# Substitutions in a minibinder against an HTH arsR-type protein

The target is a bacterial HTH arsR-type domain-containing protein.

Target sequence: METDLALEALRALGHESRLAAFRQLVQAGADGLSVGELRERLQLPPATLSAHLNVLRAAGLVGDVREGRVIRVRADYTRMNDLLAYLTENCCQGAACGPDLSCPPRKTPGVR

Starting binder: PSLKEMMRAQTARELKGYEEFAEELESPELKIMMDIVIDFYDMVLVQLENPKIEVDEALLLQYKRTRKLGRMVGRLVMELDREERRRKQ

Structure prediction before any mutation:
Amino acid sequence: METDLALEALRALGHESRLAAFRQLVQAGADGLSVGELRERLQLPPATLSAHLNVLRAAGLVGDVREGRVIRVRADYTRMNDLLAYLTENCCQGAACGPDLSCPPRKTPGVR
Amino acid sequence: PSLKEMMRAQTARELKGYEEFAEELESPELKIMMDIVIDFYDMVLVQLENPKIEVDEALLLQYKRTRKLGRMVGRLVMELDREERRRKQ
Repeated sequence: METDLALEALRALGHESRLAAFRQLVQAGADGLSVGELRERLQLPPATLSAHLNVLRAAGLVGDVREGRVIRVRADYTRMNDLLAYLTENCCQGAACGPDLSCPPRKTPGVR
Repeated sequence: PSLKEMMRAQTARELKGYEEFAEELESPELKIMMDIVIDFYDMVLVQLENPKIEVDEALLLQYKRTRKLGRMVGRLVMELDREERRRKQ
């Protein structure tokens, strides 16, 4: 089952630096980023970034692409879609979503 | 406007709203929860902004699920933020 995998993914994302790293990789799209580029953007020590990337890799949230001697890191959109499906599988439990199946606050809190 | 452009504009609008909401939160845990939603929105937006990517069934499903997640988590975070502020007063 996917519960253990989903928990690993959530634990991997539940850290400020790892979430920031993941966001940079998402924003880079299919091309991803080299480890050096990612380190420059995040201003993290190399060993710290390496440890965070290993956690993300173990959770399947990122993958490596070898480009000659350079390794580029990419967000795994398929794995994130699987996590998204898991998290939304029981959203609102059908009954909790209200009559129109819309569950959000009436307004996004950051939108006036 | 094309379906893709309508989806892009809606995604960008909602993403901006969630980013602004996350900036207002004081709790690091609540910020992390909203940042996860923001990451899902970014994944959709990057694809919708890429002219080489067509909207297929998978992308449409990802778009719909991301918006559902945003509504679900946004409501939870807002309730938790309200409860946390109540306890401080």

All structures here are computed, and every effect on binding is a prediction drawn from them, not a measurement.

## Side chains along the binder's helices

The first candidate, R71A, trims a long, positive side chain on binder helix 3. The starting design has no reliable placement on the target, so Arg71 has no assignable partners. The prediction places R71A about level with the parent sequence, meaning the best design so far. Placement remains uncertain, and the substitution is dropped.

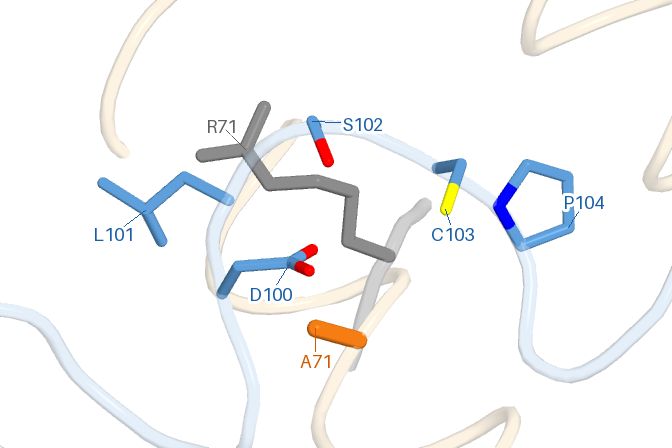
R71A near target residues Asp100 to Pro104, with the old side chain gray, the new one orange and the target's residues blue. Dashes in these pictures mark polar contacts in a single prediction; the text follows the consensus of the predictions, so the two can differ.

M43R puts a charge in place of hydrophobic Met43 on helix 2, whose partners are likewise unknown. It pushes predicted binding downward and is discarded. Losing a nonpolar side chain may matter, but no dependable structure shows why.

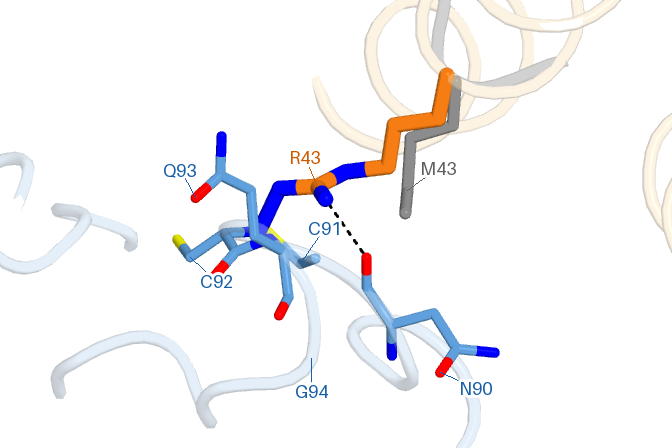
M43R near target Asn90 to Gly94, with the old binder laid onto the new pose.

R65N exchanges Arg65 on helix 3, also without defined contacts, for a short, neutral amide. In its presence, modelled binding appears diminished, so arginine stays. The unresolved complex cannot tell us whether reach or charge is responsible.

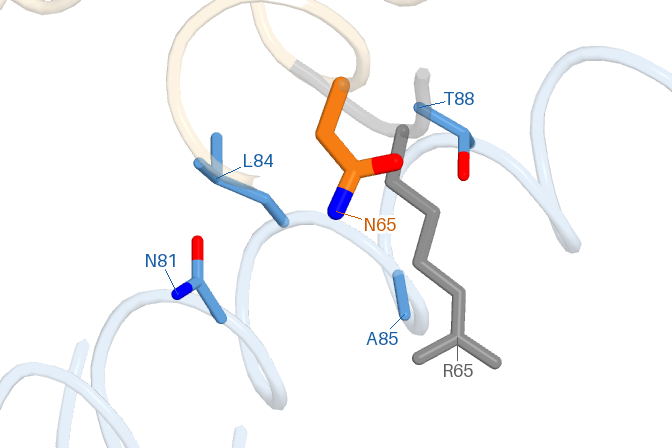
R65N with target Asn81, Leu84, Ala85 and Thr88.

L69F gives helix 3 an aromatic ring in place of Leu69, whose neighbors on the target are uncertain. Set against the parent sequence, this variant is predicted to be a roughly equivalent binder. It finds no clear placement and is not kept.

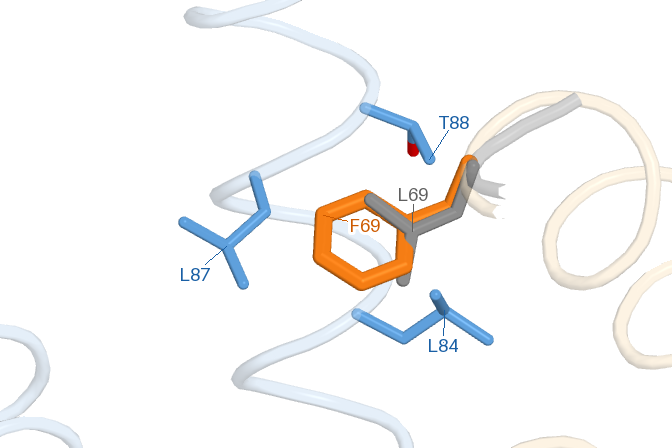
L69F with target Leu84, Leu87 and Thr88, the old binder overlaid on the new pose.

F40L makes the opposite exchange on helix 2, where Phe40 has no established partners. For predicted binding, it is harmful, and Phe40 remains. Leucine is also hydrophobic, so size or shape may count, although no reliable contacts confirm this.

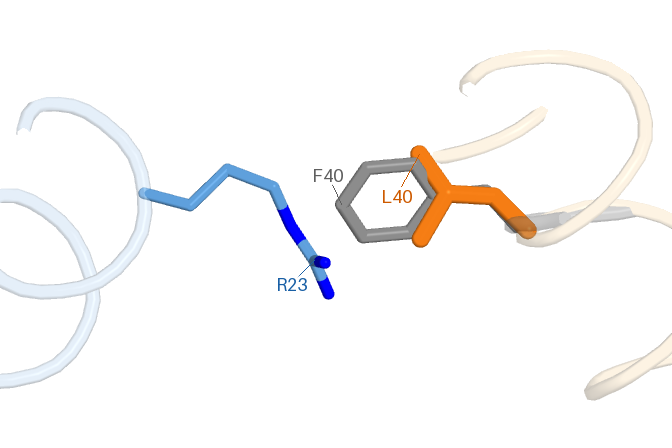
F40L with target Arg23, the old binder overlaid on the new pose.

The next candidate pairs F21W on helix 1 with F40T, changing two phenylalanines whose contacts are undefined. With both in place, the binder is expected to bind worse, and neither is retained. The complex stays unresolved. A second loss without Phe40 is suggestive, but Trp21 could also be responsible.

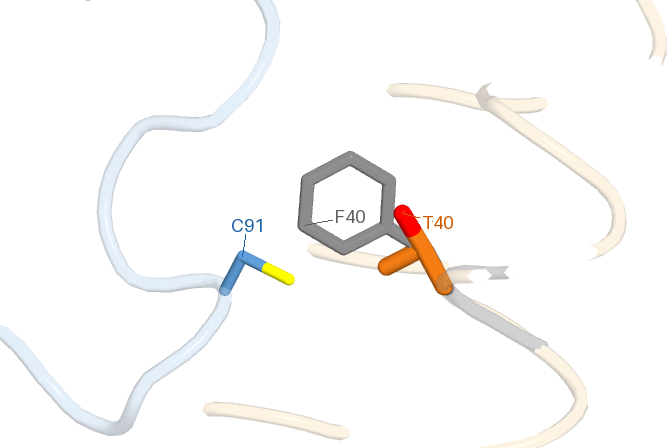
F40T with target Cys91, the old binder overlaid on the new pose.

R75M removes the charge of Arg75, another helix 3 residue without assignable partners. The computation puts it below the parent sequence, which stands. No trustworthy contacts are available to explain the decline.

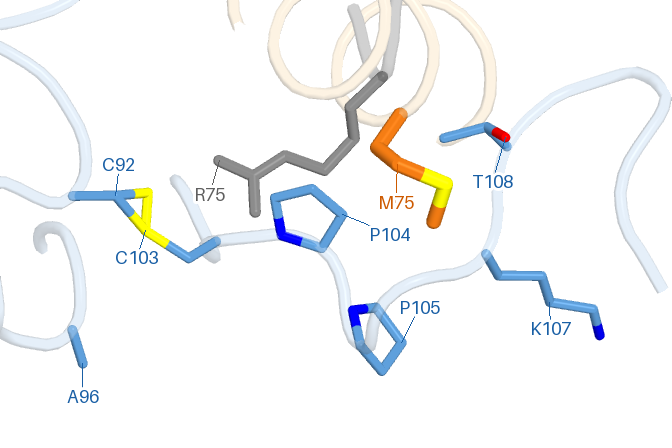
R75M with target residues including Cys92, Ala96, Cys103 and Pro104.

L76Y replaces Leu76 on helix 3, again without known partners, with a ring bearing a hydroxyl group. It pushes predicted binding sharply upward and enters the parent sequence. The binder now has a definable placement, yet Tyr76 makes no persistent contact with the target. An indirect effect, perhaps on how the binder's helices pack, is plausible but unproven.

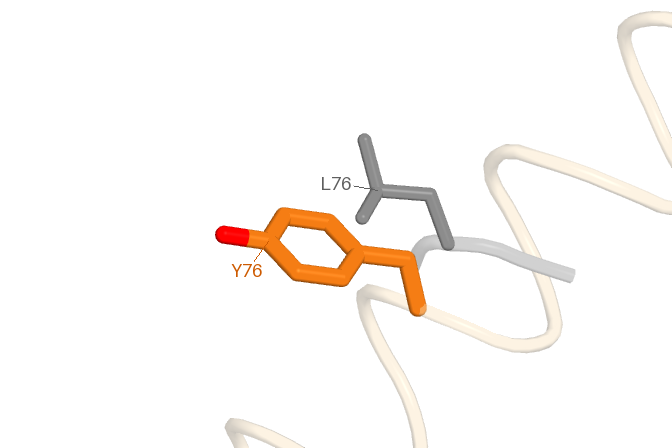
L76Y, with no target residue close enough to be drawn.

## Around target Leu19, Phe22 and Arg23

D35G removes the side chain of Asp35 on helix 2, which rests against target Leu19. With this substitution, modelled binding appears greatly enhanced, and it is carried forward alongside L76Y. The binder shifts, Gly35 only grazes Leu19, and binder Ile36 loses its contact with that leucine. Since packing there decreases, the likely benefit is relief from holding a charged group against a nonpolar surface.

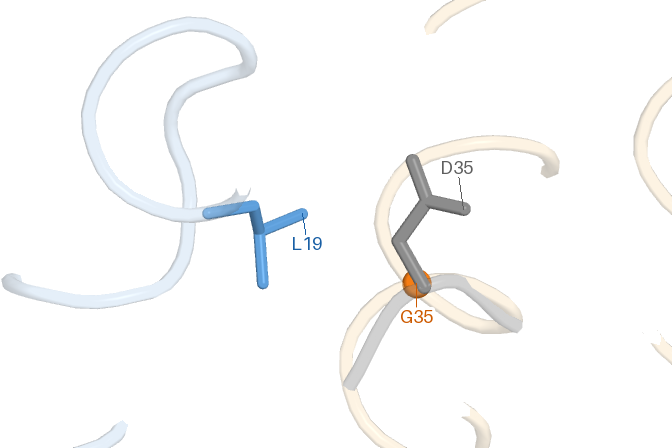
D35G with target Leu19.

D39V and E79R arrive together. Asp39 on helix 2 lies against target Phe22 and Arg23, while Glu79 on helix 3 has no lasting target contact. This variant is predicted to be a far stronger binder than the parent sequence, and both substitutions are kept.

Val39 touches the same two target residues, and Arg79 remains unengaged. The binder shifts again: its Ile32 moves from target Leu19 to Glu16, its Ile36 regains Leu19, and its Asp42 meets target Gln27. Valine plausibly suits the phenylalanine ring and the hydrocarbon stem of arginine better than aspartate does, despite arginine's positive charge. Neither substitution is tested alone, however, so the credit belongs to the pair.

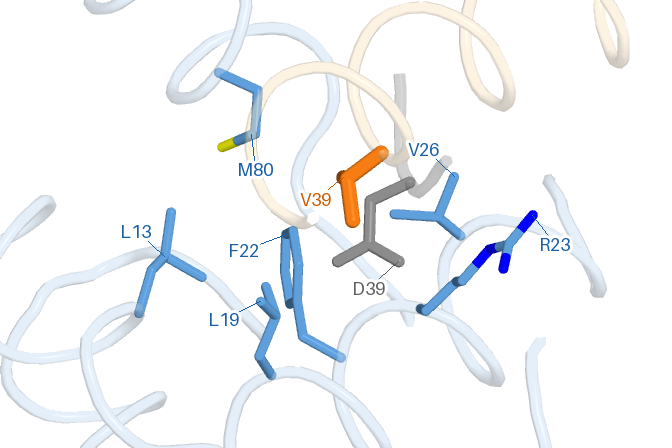
D39V with target Leu13, Leu19, Phe22, Arg23, Val26 and Met80.

## Helix 3 and the target stretch from Leu84 to Leu101

R75W places a bulky ring where binder Arg75 leans on target Leu101. For predicted binding, the change is essentially inconsequential, and it is not adopted. Trp75 holds no steady contact, which suggests that this touch on Leu101 is dispensable.

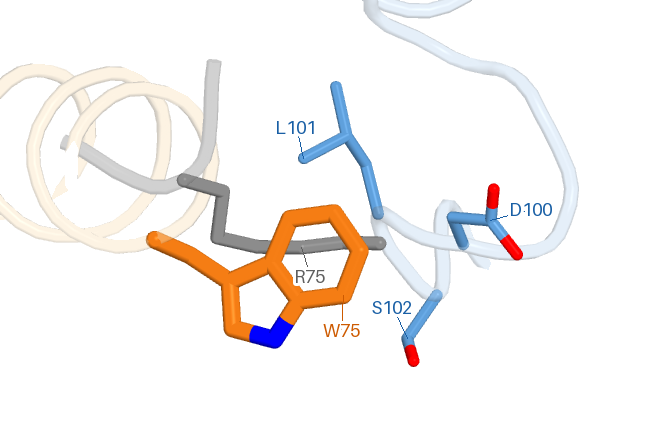
R75W with target Asp100, Leu101 and Ser102.

R71K preserves the charge of binder Arg71, which now just brushes target Leu101. With lysine in place, the design is expected to bind about as well, and the parent sequence stands. Lys71 loses even that faint contact, so the position probably contributes little.

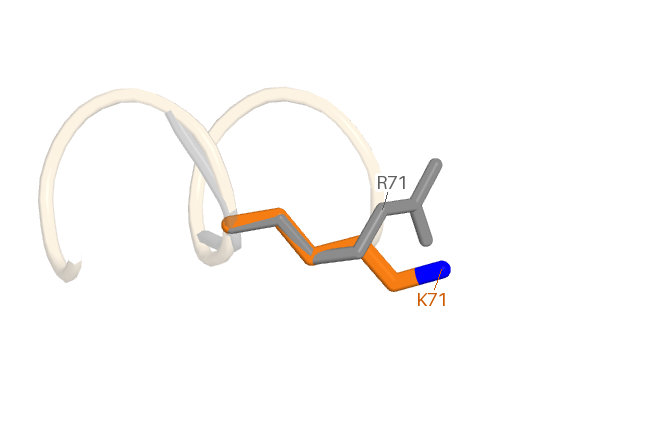
R71K with the old binder overlaid on the new pose and no target residue near enough to draw.

L69M and M72L swap two hydrophobic residues on helix 3. Leu69 sits against target Leu84, Leu87 and Thr88, and Met72 against target Cys91 and Leu101. The prediction places the pair about level with the parent sequence, and it is set aside. Met69 keeps only Leu84, and Leu72 only Cys91. This patch seems tolerant of different nonpolar shapes.

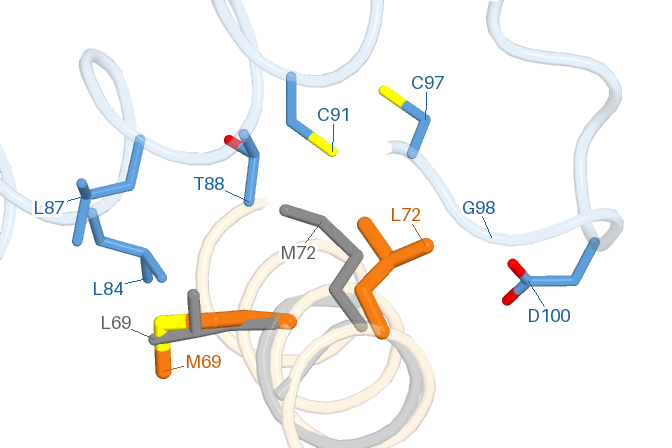
L69M and M72L with target residues including Leu84, Leu87, Thr88 and Cys91.

## Helix 1 and positions facing target Leu19, Tyr77 and Leu101

Y18Q and F21P remove two rings from helix 1, neither in sustained contact with the target. Together they leave predicted binding basically where it was, and they are not kept. Neither new residue engages the target. Elsewhere, binder Val39 gains target Val26 and binder Phe40 gains target Leu87, while binder Ile32 leaves target Glu16. These changes may offset one another, though proline inside a helix remains a general risk to folding.

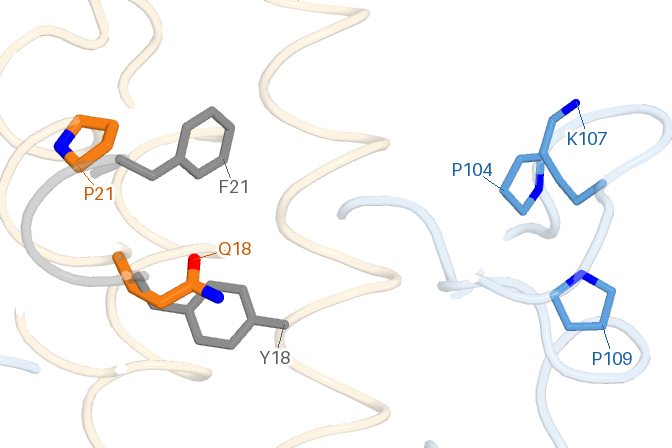
Y18Q and F21P with target Pro104, Lys107 and Pro109.

F21I and G35I introduce isoleucines at binder Phe21, which lacks a stable target partner, and Gly35, which skims target Leu19. In their presence, modelled binding appears largely unaffected, so the parent sequence continues.

Ile35 packs against Leu19 and the binder shifts. Its Val39 and Phe40 gain target Val26 and Leu87, respectively, but its Asp42 loses a hydrogen bond to target Gln27 and its Leu69 leaves target Thr88. That isoleucine is tolerated, at least in this pair, suggests D35G helps by removing aspartate more than by making room.

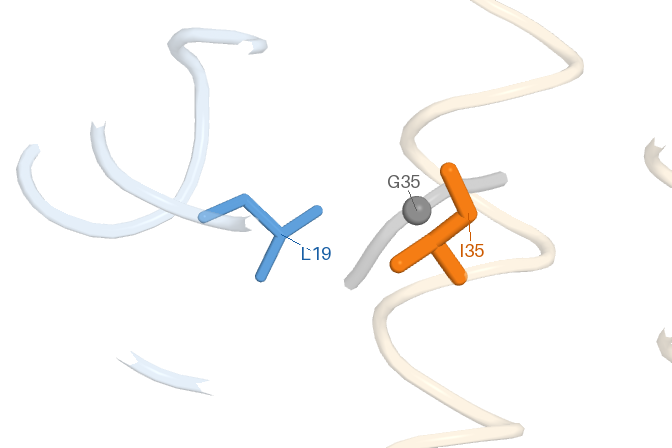
G35I with target Leu19.

Q47M replaces the amide of Gln47 on helix 2, which lies against target Tyr77, with a nonpolar side chain of similar length. The variant is computed to be about equivalent to the parent sequence and is not retained. Met47 still touches Tyr77, while binder Gln62 loses its hydrogen bond to target Asn81. Any gain in packing may be cancelled by that loss.

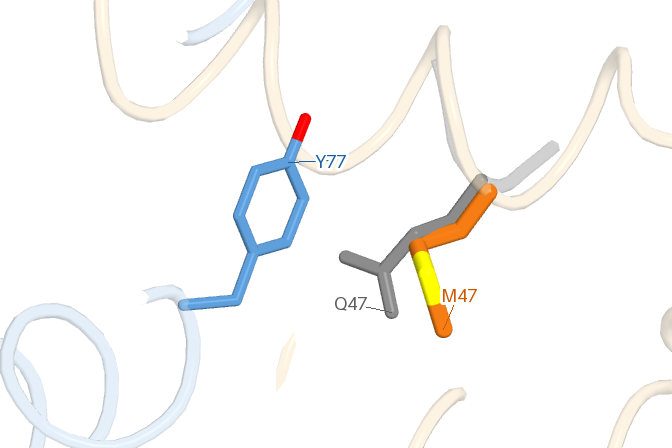
Q47M with target Tyr77.

Y18F and R75M remove a hydroxyl from binder Tyr18, which has no regular target partner, and the charge from binder Arg75, which contacts target Leu101. For predicted binding, the pair makes little difference and is dropped. Neither new residue holds on to the target. R75M alone is unfavorable in the starting design, so its effect may depend on the surrounding sequence, including Y18F.

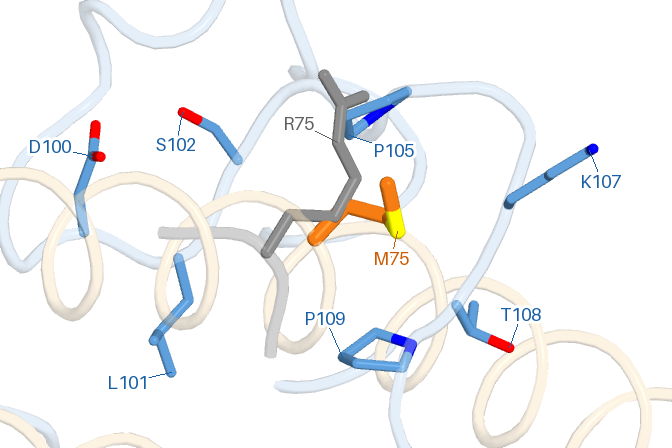
R75M with target residues including Asp100, Leu101, Ser102 and Pro105.

## The whole interface

The best design carries D35G, D39V, L76Y and E79R. It has a confidently modelled interface and is predicted to bind far better than the start.

Final binder: PSLKEMMRAQTARELKGYEEFAEELESPELKIMMGIVIVFYDMVLVQLENPKIEVDEALLLQYKRTRKLGRMVGRYVMRLDREERRRKQ

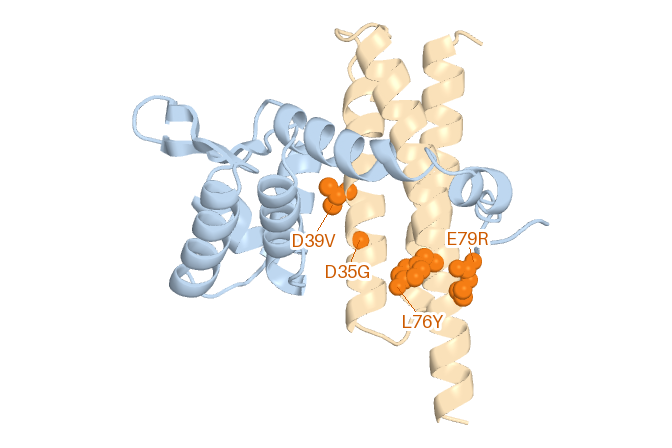
The final complex, with the target pale blue, the binder pale orange and side chains that differ from the start as orange spheres.

The predictions favor a largely nonpolar face on binder helices 2 and 3. On helix 2, Ile36 covers target Leu13 and Leu19, and Val39 meets target Phe22 and Arg23. Binder Phe40 sits against target Met80, Leu83 and Leu84, and binder Met43 against target Val26, Tyr77 and Met80. On helix 3, Leu69 and Met72 extend this face and tolerate being swapped.

Polar side chains complete the modelled interface. Binder Glu19 and Asp42 form salt bridges with target Arg23. Hydrogen bonds join binder Asp42 to target Gln27, binder Gln62 to target Asn81, and binder Lys68 to the backbone of target Thr88. Binder Arg65 lays its long side chain across target Leu84, Ala85 and Thr88.

In the binder, the predictions favor an uncharged residue at 35, valine at 39 together with arginine at 79, and tyrosine at 76, although those last two make no steady target contact. They argue against aspartate facing target Leu19. They also disfavor shrinking Phe40, putting arginine at 43 or replacing Arg65 with asparagine, though these three lessons come from candidates whose placement on the target is uncertain.